Antibody Fv variants against ferrous iron transport protein A

Target, ferrous iron transport protein A from Gammaproteobacteria: MNPTLWSLKAGDRCEILGYDDALAEKYRIRLMEFGFHVGECVTCLQSPAFGAPKVYQVSNTIYSLDDEVATHVLVRTGSLRE

Starting Fv, numbered sequentially along each chain: VH: QVQLQESGPGLVKPSETLSLTCTVSGFSVRNDDWHWVRQAPGKGLEWLGVIFLGRILFYNTPFTSRLTISVDTSKNQFSLKLSSVTAADTAVYYCARFSALVIDHWGQGTLVTVSS VL: EIVLTQSPDFQSVTPKEKVTITCRASQSVGDRLHWYQQKPDQSPKLLIKHASESVSGIPSRFSGSGSGTDFTLTINSLEAEDAATYYCQQSYNPPYTFGQGTKLEIK

The two are predicted to dock like this:
Amino acid sequence: MNPTLWSLKAGDRCEILGYDDALAEKYRIRLMEFGFHVGECVTCLQSPAFGAPKVYQVSNTIYSLDDEVATHVLVRTGSLRE
Amino acid sequence: QVQLQESGPGLVKPSETLSLTCTVSGFSVRNDDWHWVRQAPGKGLEWLGVIFLGRILFYNTPFTSRLTISVDTSKNQFSLKLSSVTAADTAVYYCARFSALVIDHWGQGTLVTVSS
Amino acid sequence: EIVLTQSPDFQSVTPKEKVTITCRASQSVGDRLHWYQQKPDQSPKLLIKHASESVSGIPSRFSGSGSGTDFTLTINSLEAEDAATYYCQQSYNPPYTFGQGTKLEIK
């Protein structure tokens, strides 16, 4: 079982591994355009309470994703290569 | 034919929350990107934020702590809330559709005045 | 963020003349640069998309050119109804910023 973007807490960093098959293609394509590529480093900046969208930084741009999108983005956490 | 119509109170007191709704007809709010733009009297256009595909949010940097954009798919609407307003937030507020990387439809605009 | 600087801020022009408005981006935006016209008390209206692509219903006297950082809107025989404020906007990266605007008045 792989962690997902949704599993990140504020301050956590990760590397994108891929997308699961449940994510609608339109969201996968749009996230790829925003820079959420395999191997990209992403930081969770804010993890608000009550399941509100989390704030992520990829490259120099900040996006908020809800759980219906972020649970489908597979990640590797822990020690990241830089 | 796509139509966008802003609605909400025209007068808001300082420190309160400005709340606007954009009603979309002729197109589904889930299938494109929806923007809020404002224009202070006599000034230029200021981009506020977007909700991509009804779910992915980006807020312009000055507004990240005060701005909330949301969608109500059952009413085919998207909304703006701007908290802790001051006189500097007095503006005409536009909702807009973003499709194929360009704004192709604008609402008529609604003036919101922030005053005691 | 990407800053768009328009030139000139204001121009008083004679009908039938050619008018040129420029927009310079602080970094490359490819062809993701669009032009809008806003008449007094009206919403903006899309004139040119993706630097140079025509928009249905827009008079052919309006044209756009450029790529990367330097863009131009041209009005090739100004009509009286073209008195308006013109804005460029980039859609390369959010925030999707606007230029400060160029106001055209008719002499």

All structures and binding outcomes here are computed predictions, not experimental measurements.

Step 1. The starting design, the first baseline, receives heavy-chain G54->M and light-chain P94->V. G54 has no steady target contact, while P94 rests against target Y63. Should the binder carry both, its predicted affinity falls sharply, so the baseline stays. No reliable bound arrangement emerges. Glycine and proline both shape loop backbones, and losing either could be responsible.

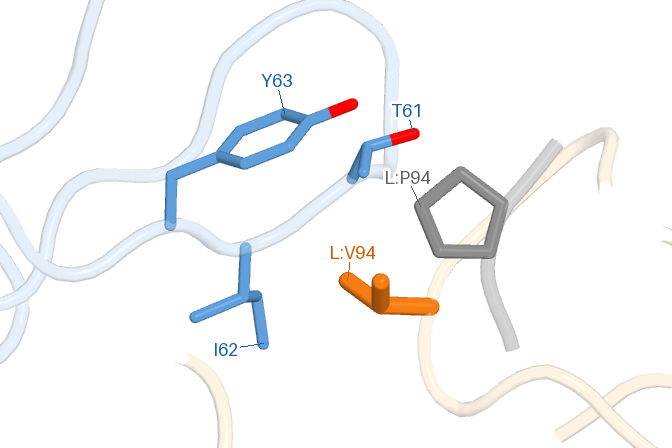
Light-chain P94->V near target T61, I62 and Y63, with the old side chain gray, the new one orange and target residues blue. Only one of the repeated predictions is pictured each time, with dashes for its possible hydrogen bonds; a bond that most other predictions lack is treated as absent in the text.

Step 2. Heavy-chain L57->R and F58->Y alter CDR-H2. L57 lies against target S64 and shares a backbone hydrogen bond with it, and F58 covers target T61, I62 and Y63 on the same strand. The variant shows improved predicted binding and becomes the baseline. R57 keeps the S64 contacts and also reaches target P53, while Y58 retains T61 and Y63 but not I62. Arginine's longer reach may help, though the two effects cannot be separated.

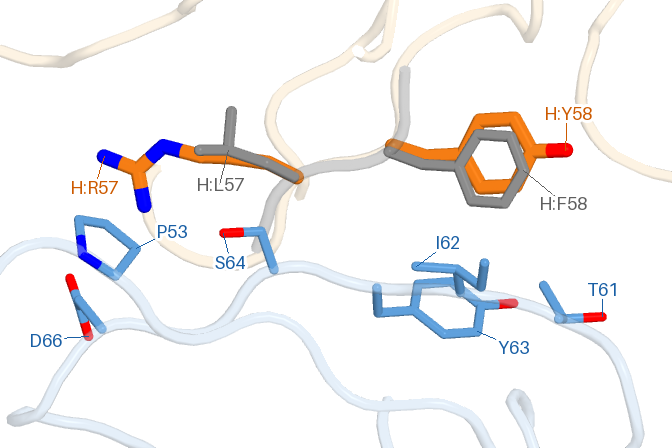
Heavy-chain L57->R and F58->Y with target P53, T61, I62, Y63, S64 and D66.

Step 3. Heavy-chain I56->L changes a CDR-H2 residue nestled among target L31, F34, Y63 and L65. If it is introduced, the predicted verdict for binding is severe impairment, and I56 is kept. The variant cannot be placed on the target with confidence. Leucine matches isoleucine in size and hydrophobicity, so this patch probably selects for side-chain shape.

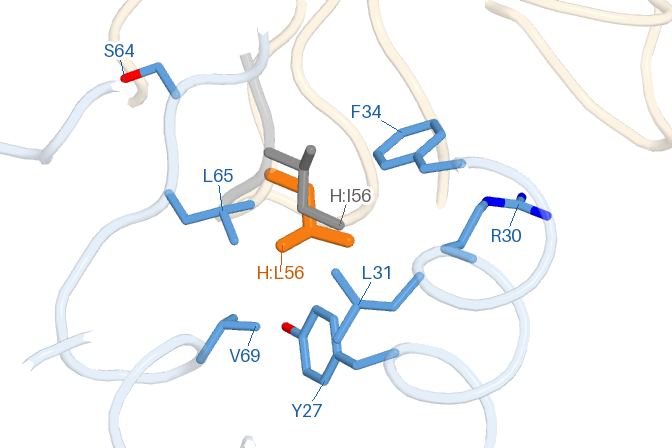
Heavy-chain I56->L among target residues including L31, F34 and L65.

Step 4. Heavy-chain R55->E is paired with R57->T. R55, in CDR-H2, touches target Y27, D66, E68 and V69 and forms a salt bridge with D66; R57 meets target P53 and S64. When the pair is modeled, the complex is strongly destabilized, and the baseline stands. No dependable contacts can be assigned. Glutamate beside the acidic D66 and E68 is plausibly repelled, and shortening residue 57 may add to the cost.

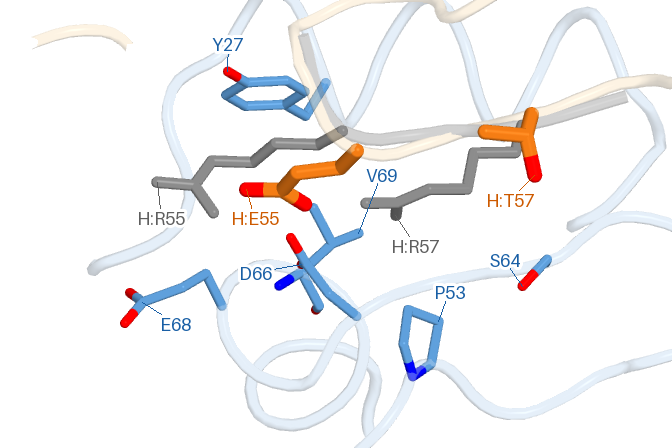
Heavy-chain R55->E and R57->T, laid onto the baseline's pose, with target Y27, P53, S64, D66, E68 and V69.

Step 5. Heavy-chain R30->D comes with I56->F. Heavy-chain R30, in CDR-H1, makes a backbone hydrogen bond to target K26, and I56 sits against target L31, F34, Y63 and L65. When both are introduced, the predicted complex is much weaker, and neither is kept. The binding geometry is uncertain. Given step 3, a poorly fitting ring at 56 could suffice, but the charge reversal at 30 may also matter.

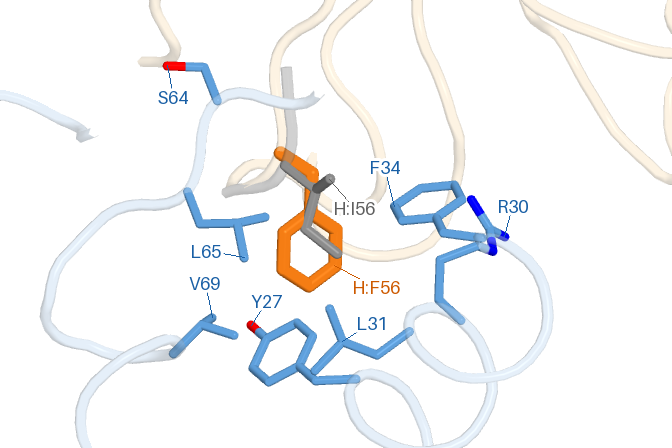
Heavy-chain I56->F with nearby target residues including L31, F34 and L65.

Step 6. Heavy-chain L53->D replaces a CDR-H2 leucine that lies along target helix residues K26, Y27 and R30, with a backbone hydrogen bond to Y27. Should the binder carry it, computed affinity drops steeply, so L53 stays. No convincing complex forms. Although target K26 and R30 are positive, this spot seems to need nonpolar contact with their hydrocarbon stems and the Y27 ring.

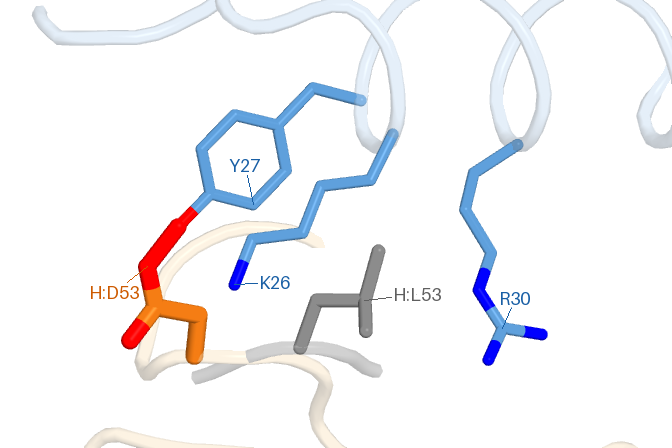
Heavy-chain L53->D beside target K26, Y27 and R30.

Step 7. The substitutions are heavy-chain N31->D in CDR-H1 and A100->E in CDR-H3. N31 hydrogen-bonds to target K26, while A100 has no lasting target contact. The variant shows better predicted binding, and both enter the baseline. D31 now forms a salt bridge with K26, and E100 still lacks a steady partner. The charge pair is the likelier explanation, but neither substitution is tested alone.

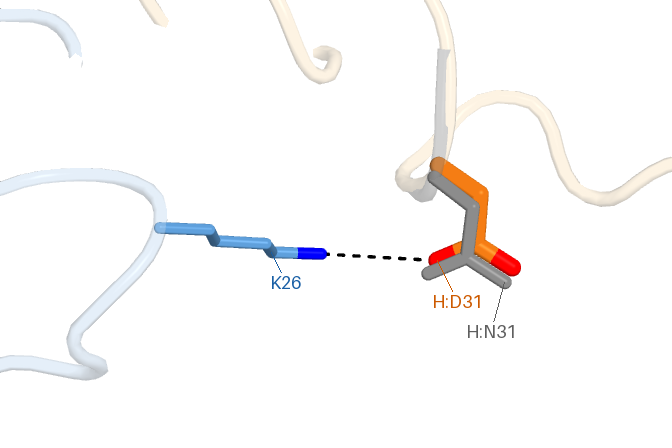
Heavy-chain N31->D with target K26.

Step 8. Heavy-chain L101->G removes a CDR-H3 side chain that does not consistently touch the target. If it is introduced, the computed verdict is improved binding, and G101 is carried forward. Glycine makes no steady contact either, so the contacts do not explain the gain. An indirect effect on loop conformation is possible.

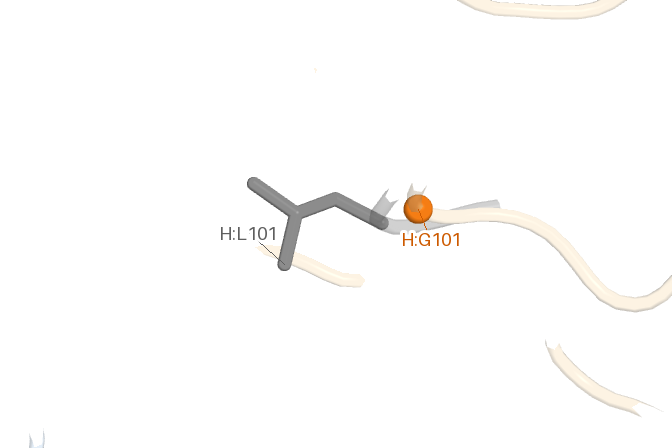
Heavy-chain L101->G, with no target residue close enough to draw.

Step 9. Heavy-chain D31->W exchanges the salt-bridge partner of target K26 for a large aromatic residue. When it is modeled, the complex is greatly destabilized, and D31 remains. W31 leans on K26 without a charge pair. The backbone hydrogen bond from heavy-chain R30 to K26 also disappears, as does a hydrogen bond from heavy-chain R55 to target Y27. Position 31 appears to suit a small polar residue, with bulk disturbing neighboring contacts.

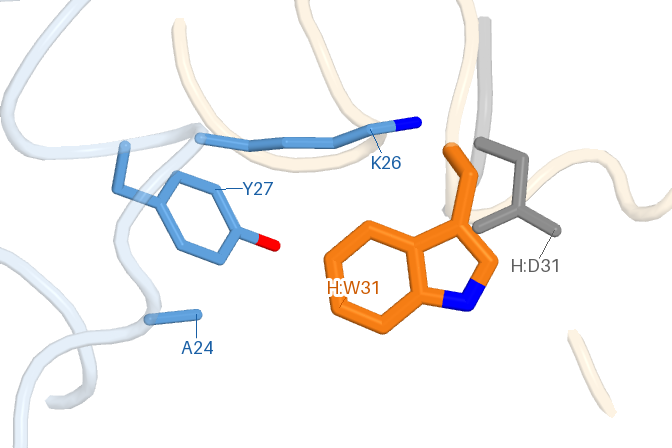
Heavy-chain D31->W near target A24, K26 and Y27.

Step 10. Heavy-chain R55->V shortens a residue that touches target Y27, D66, E68 and V69, with a hydrogen bond to Y27 and a salt bridge to D66. When it is introduced, the predicted complex is tighter, and the variant becomes the baseline. V55 touches the same residues and adds a backbone-to-backbone hydrogen bond with D66. Heavy-chain R57 takes over the D66 salt bridge, and heavy-chain R30 gains a salt bridge to E68 and a hydrogen bond to Y27, while heavy-chain L53 loses its backbone bond to Y27. Compact valine may settle the backbone against the target while letting other arginines serve the acidic patch.

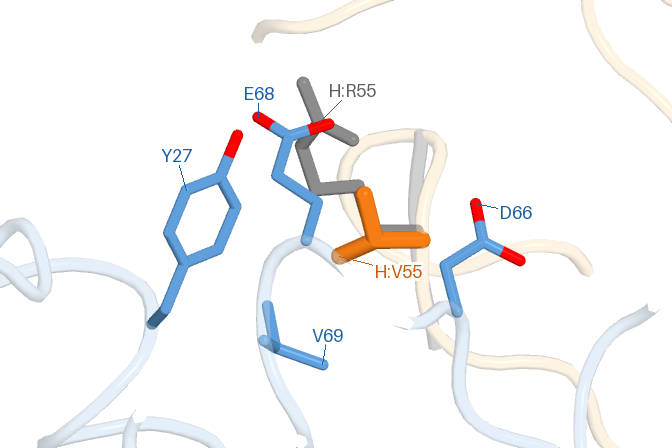
Heavy-chain R55->V with target Y27, D66, E68 and V69.

Step 11. Heavy-chain I56->L is applied to the current baseline, where I56 contacts target L31, F34 and Y63. Should the binder carry it, expected affinity falls a long way, so the baseline is unchanged. As in step 3, no trustworthy pose results. The apparent preference for isoleucine's branching survives the change next door.

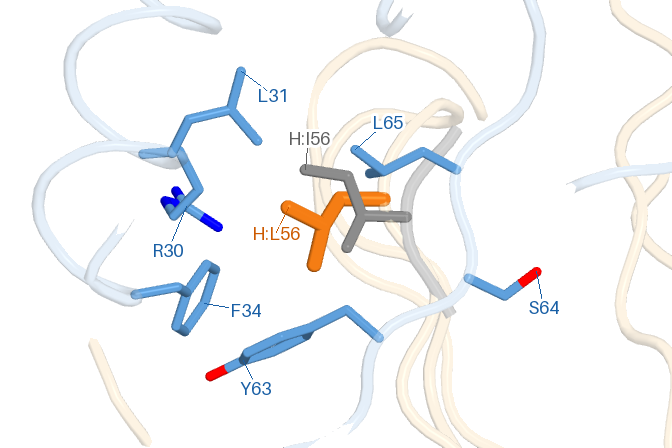
Heavy-chain I56->L among target residues including L31, F34 and Y63.

Step 12. Heavy-chain L53->W accompanies V55->K. L53 touches target K26, Y27 and R30; V55 touches target Y27, D66, E68 and V69 and bonds to the D66 backbone. The variant shows greatly reduced predicted binding and is set aside. Its placement is unresolved. Tryptophan may crowd the helix, or lysine may undo the arrangement around valine. Positive charge alone is an unlikely cause, since arginine is accommodated at 55 in earlier baselines.

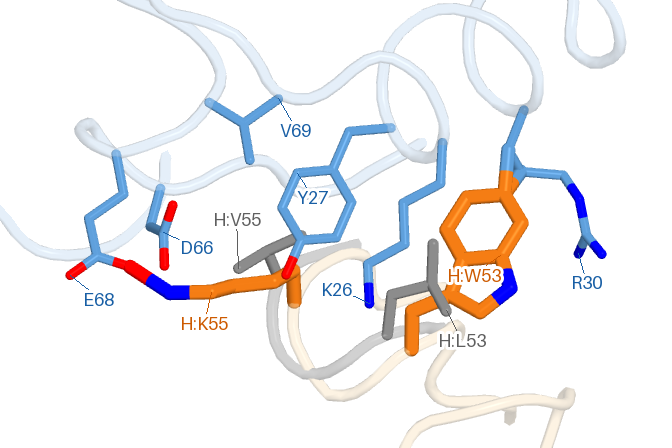
Heavy-chain L53->W and V55->K with target K26, Y27, R30, D66, E68 and V69.

Step 13. Heavy-chain L53->D is made with V55 present and L53 still lying against target K26, Y27 and R30. If it is introduced, the modeled verdict is a large loss of binding, and leucine is retained. The Fv finds no well-defined position. This agrees with step 6 and suggests that a short, charged side chain cannot replace leucine's nonpolar surface.

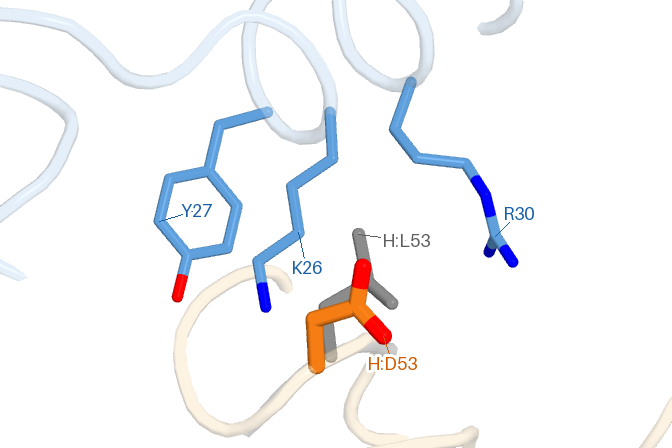
Heavy-chain L53->D alongside target K26, Y27 and R30.

Step 14. Heavy-chain D33->K in CDR-H1 is combined with F52->V in CDR-H2. D33 forms a salt bridge with target R30, and F52 rests on target F34. When the two are modeled, the complex is severely destabilized, and both are dropped. No contacts can be read with confidence. Lysine would face a like charge and valine removes an aromatic contact, so either could account for the loss.

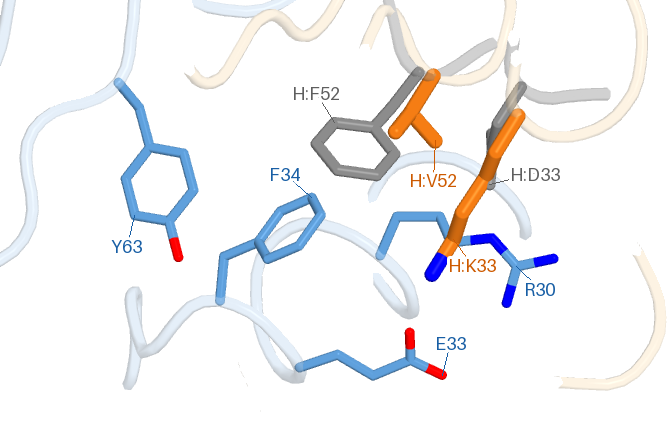
Heavy-chain D33->K and F52->V near target R30, E33, F34 and Y63.

Step 15. Heavy-chain F52->I alone replaces the ring that meets target F34. When it is introduced, the computed complex is far weaker, and F52 stays. I52 still touches F34, but heavy-chain R30 loses its backbone hydrogen bond to target K26, and heavy-chain I56 loses contact with target Y63. The ring probably helps position the surrounding loops as well as touching the target.

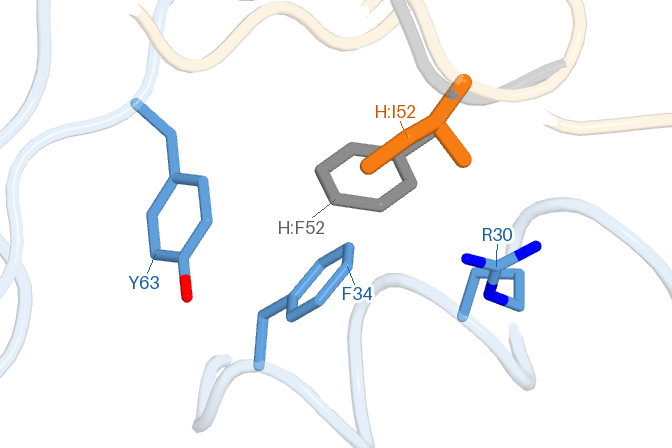
Heavy-chain F52->I with target R30, F34 and Y63.

The best design is the baseline from step 10, carrying heavy-chain N31->D, R55->V, L57->R, F58->Y, A100->E and L101->G. It is predicted to bind far better than the start, with moderate confidence in its modeled interface.

Final Fv: VH: QVQLQESGPGLVKPSETLSLTCTVSGFSVRDDDWHWVRQAPGKGLEWLGVIFLGVIRYYNTPFTSRLTISVDTSKNQFSLKLSSVTAADTAVYYCARFSEGVIDHWGQGTLVTVSS VL: EIVLTQSPDFQSVTPKEKVTITCRASQSVGDRLHWYQQKPDQSPKLLIKHASESVSGIPSRFSGSGSGTDFTLTINSLEAEDAATYYCQQSYNPPYTFGQGTKLEIK

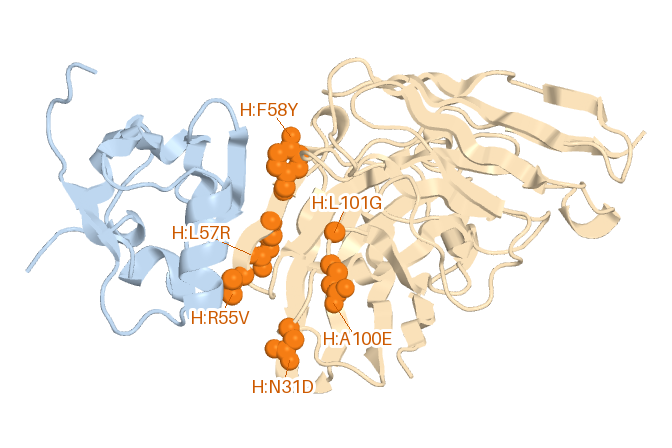
The whole final complex, with the target pale blue, the binder pale orange and side chains that differ from the start as orange spheres.

The predictions favor an interface carried by heavy-chain CDR-H2, with closely fitted nonpolar residues: aromatic F52 on target F34, L53 along the helix at target K26, Y27 and R30, and I56 against target L31, F34 and Y63. Compact heavy-chain V55 and long, positive R57 pair their backbones with target D66 and S64 respectively, while aromatic heavy-chain Y58 covers target T61 and Y63.

Around this core, the favored design matches charges: heavy-chain D31 with target K26, heavy-chain D33 with target R30, heavy-chain R30 with target E68, and heavy-chain R57 with target D66. Glycine is also preferred to leucine at heavy-chain 101, for reasons the contacts do not show.

On the heavy chain, the predictions disfavor aspartate at 53, tryptophan at 31, isoleucine at 52 and even leucine at 56. Charge reversals at 30 and 33, glutamate or lysine at 55, threonine at 57, large rings at 53 or 56, and replacing heavy-chain G54 or light-chain P94 also look unfavorable, though that evidence comes only from paired substitutions.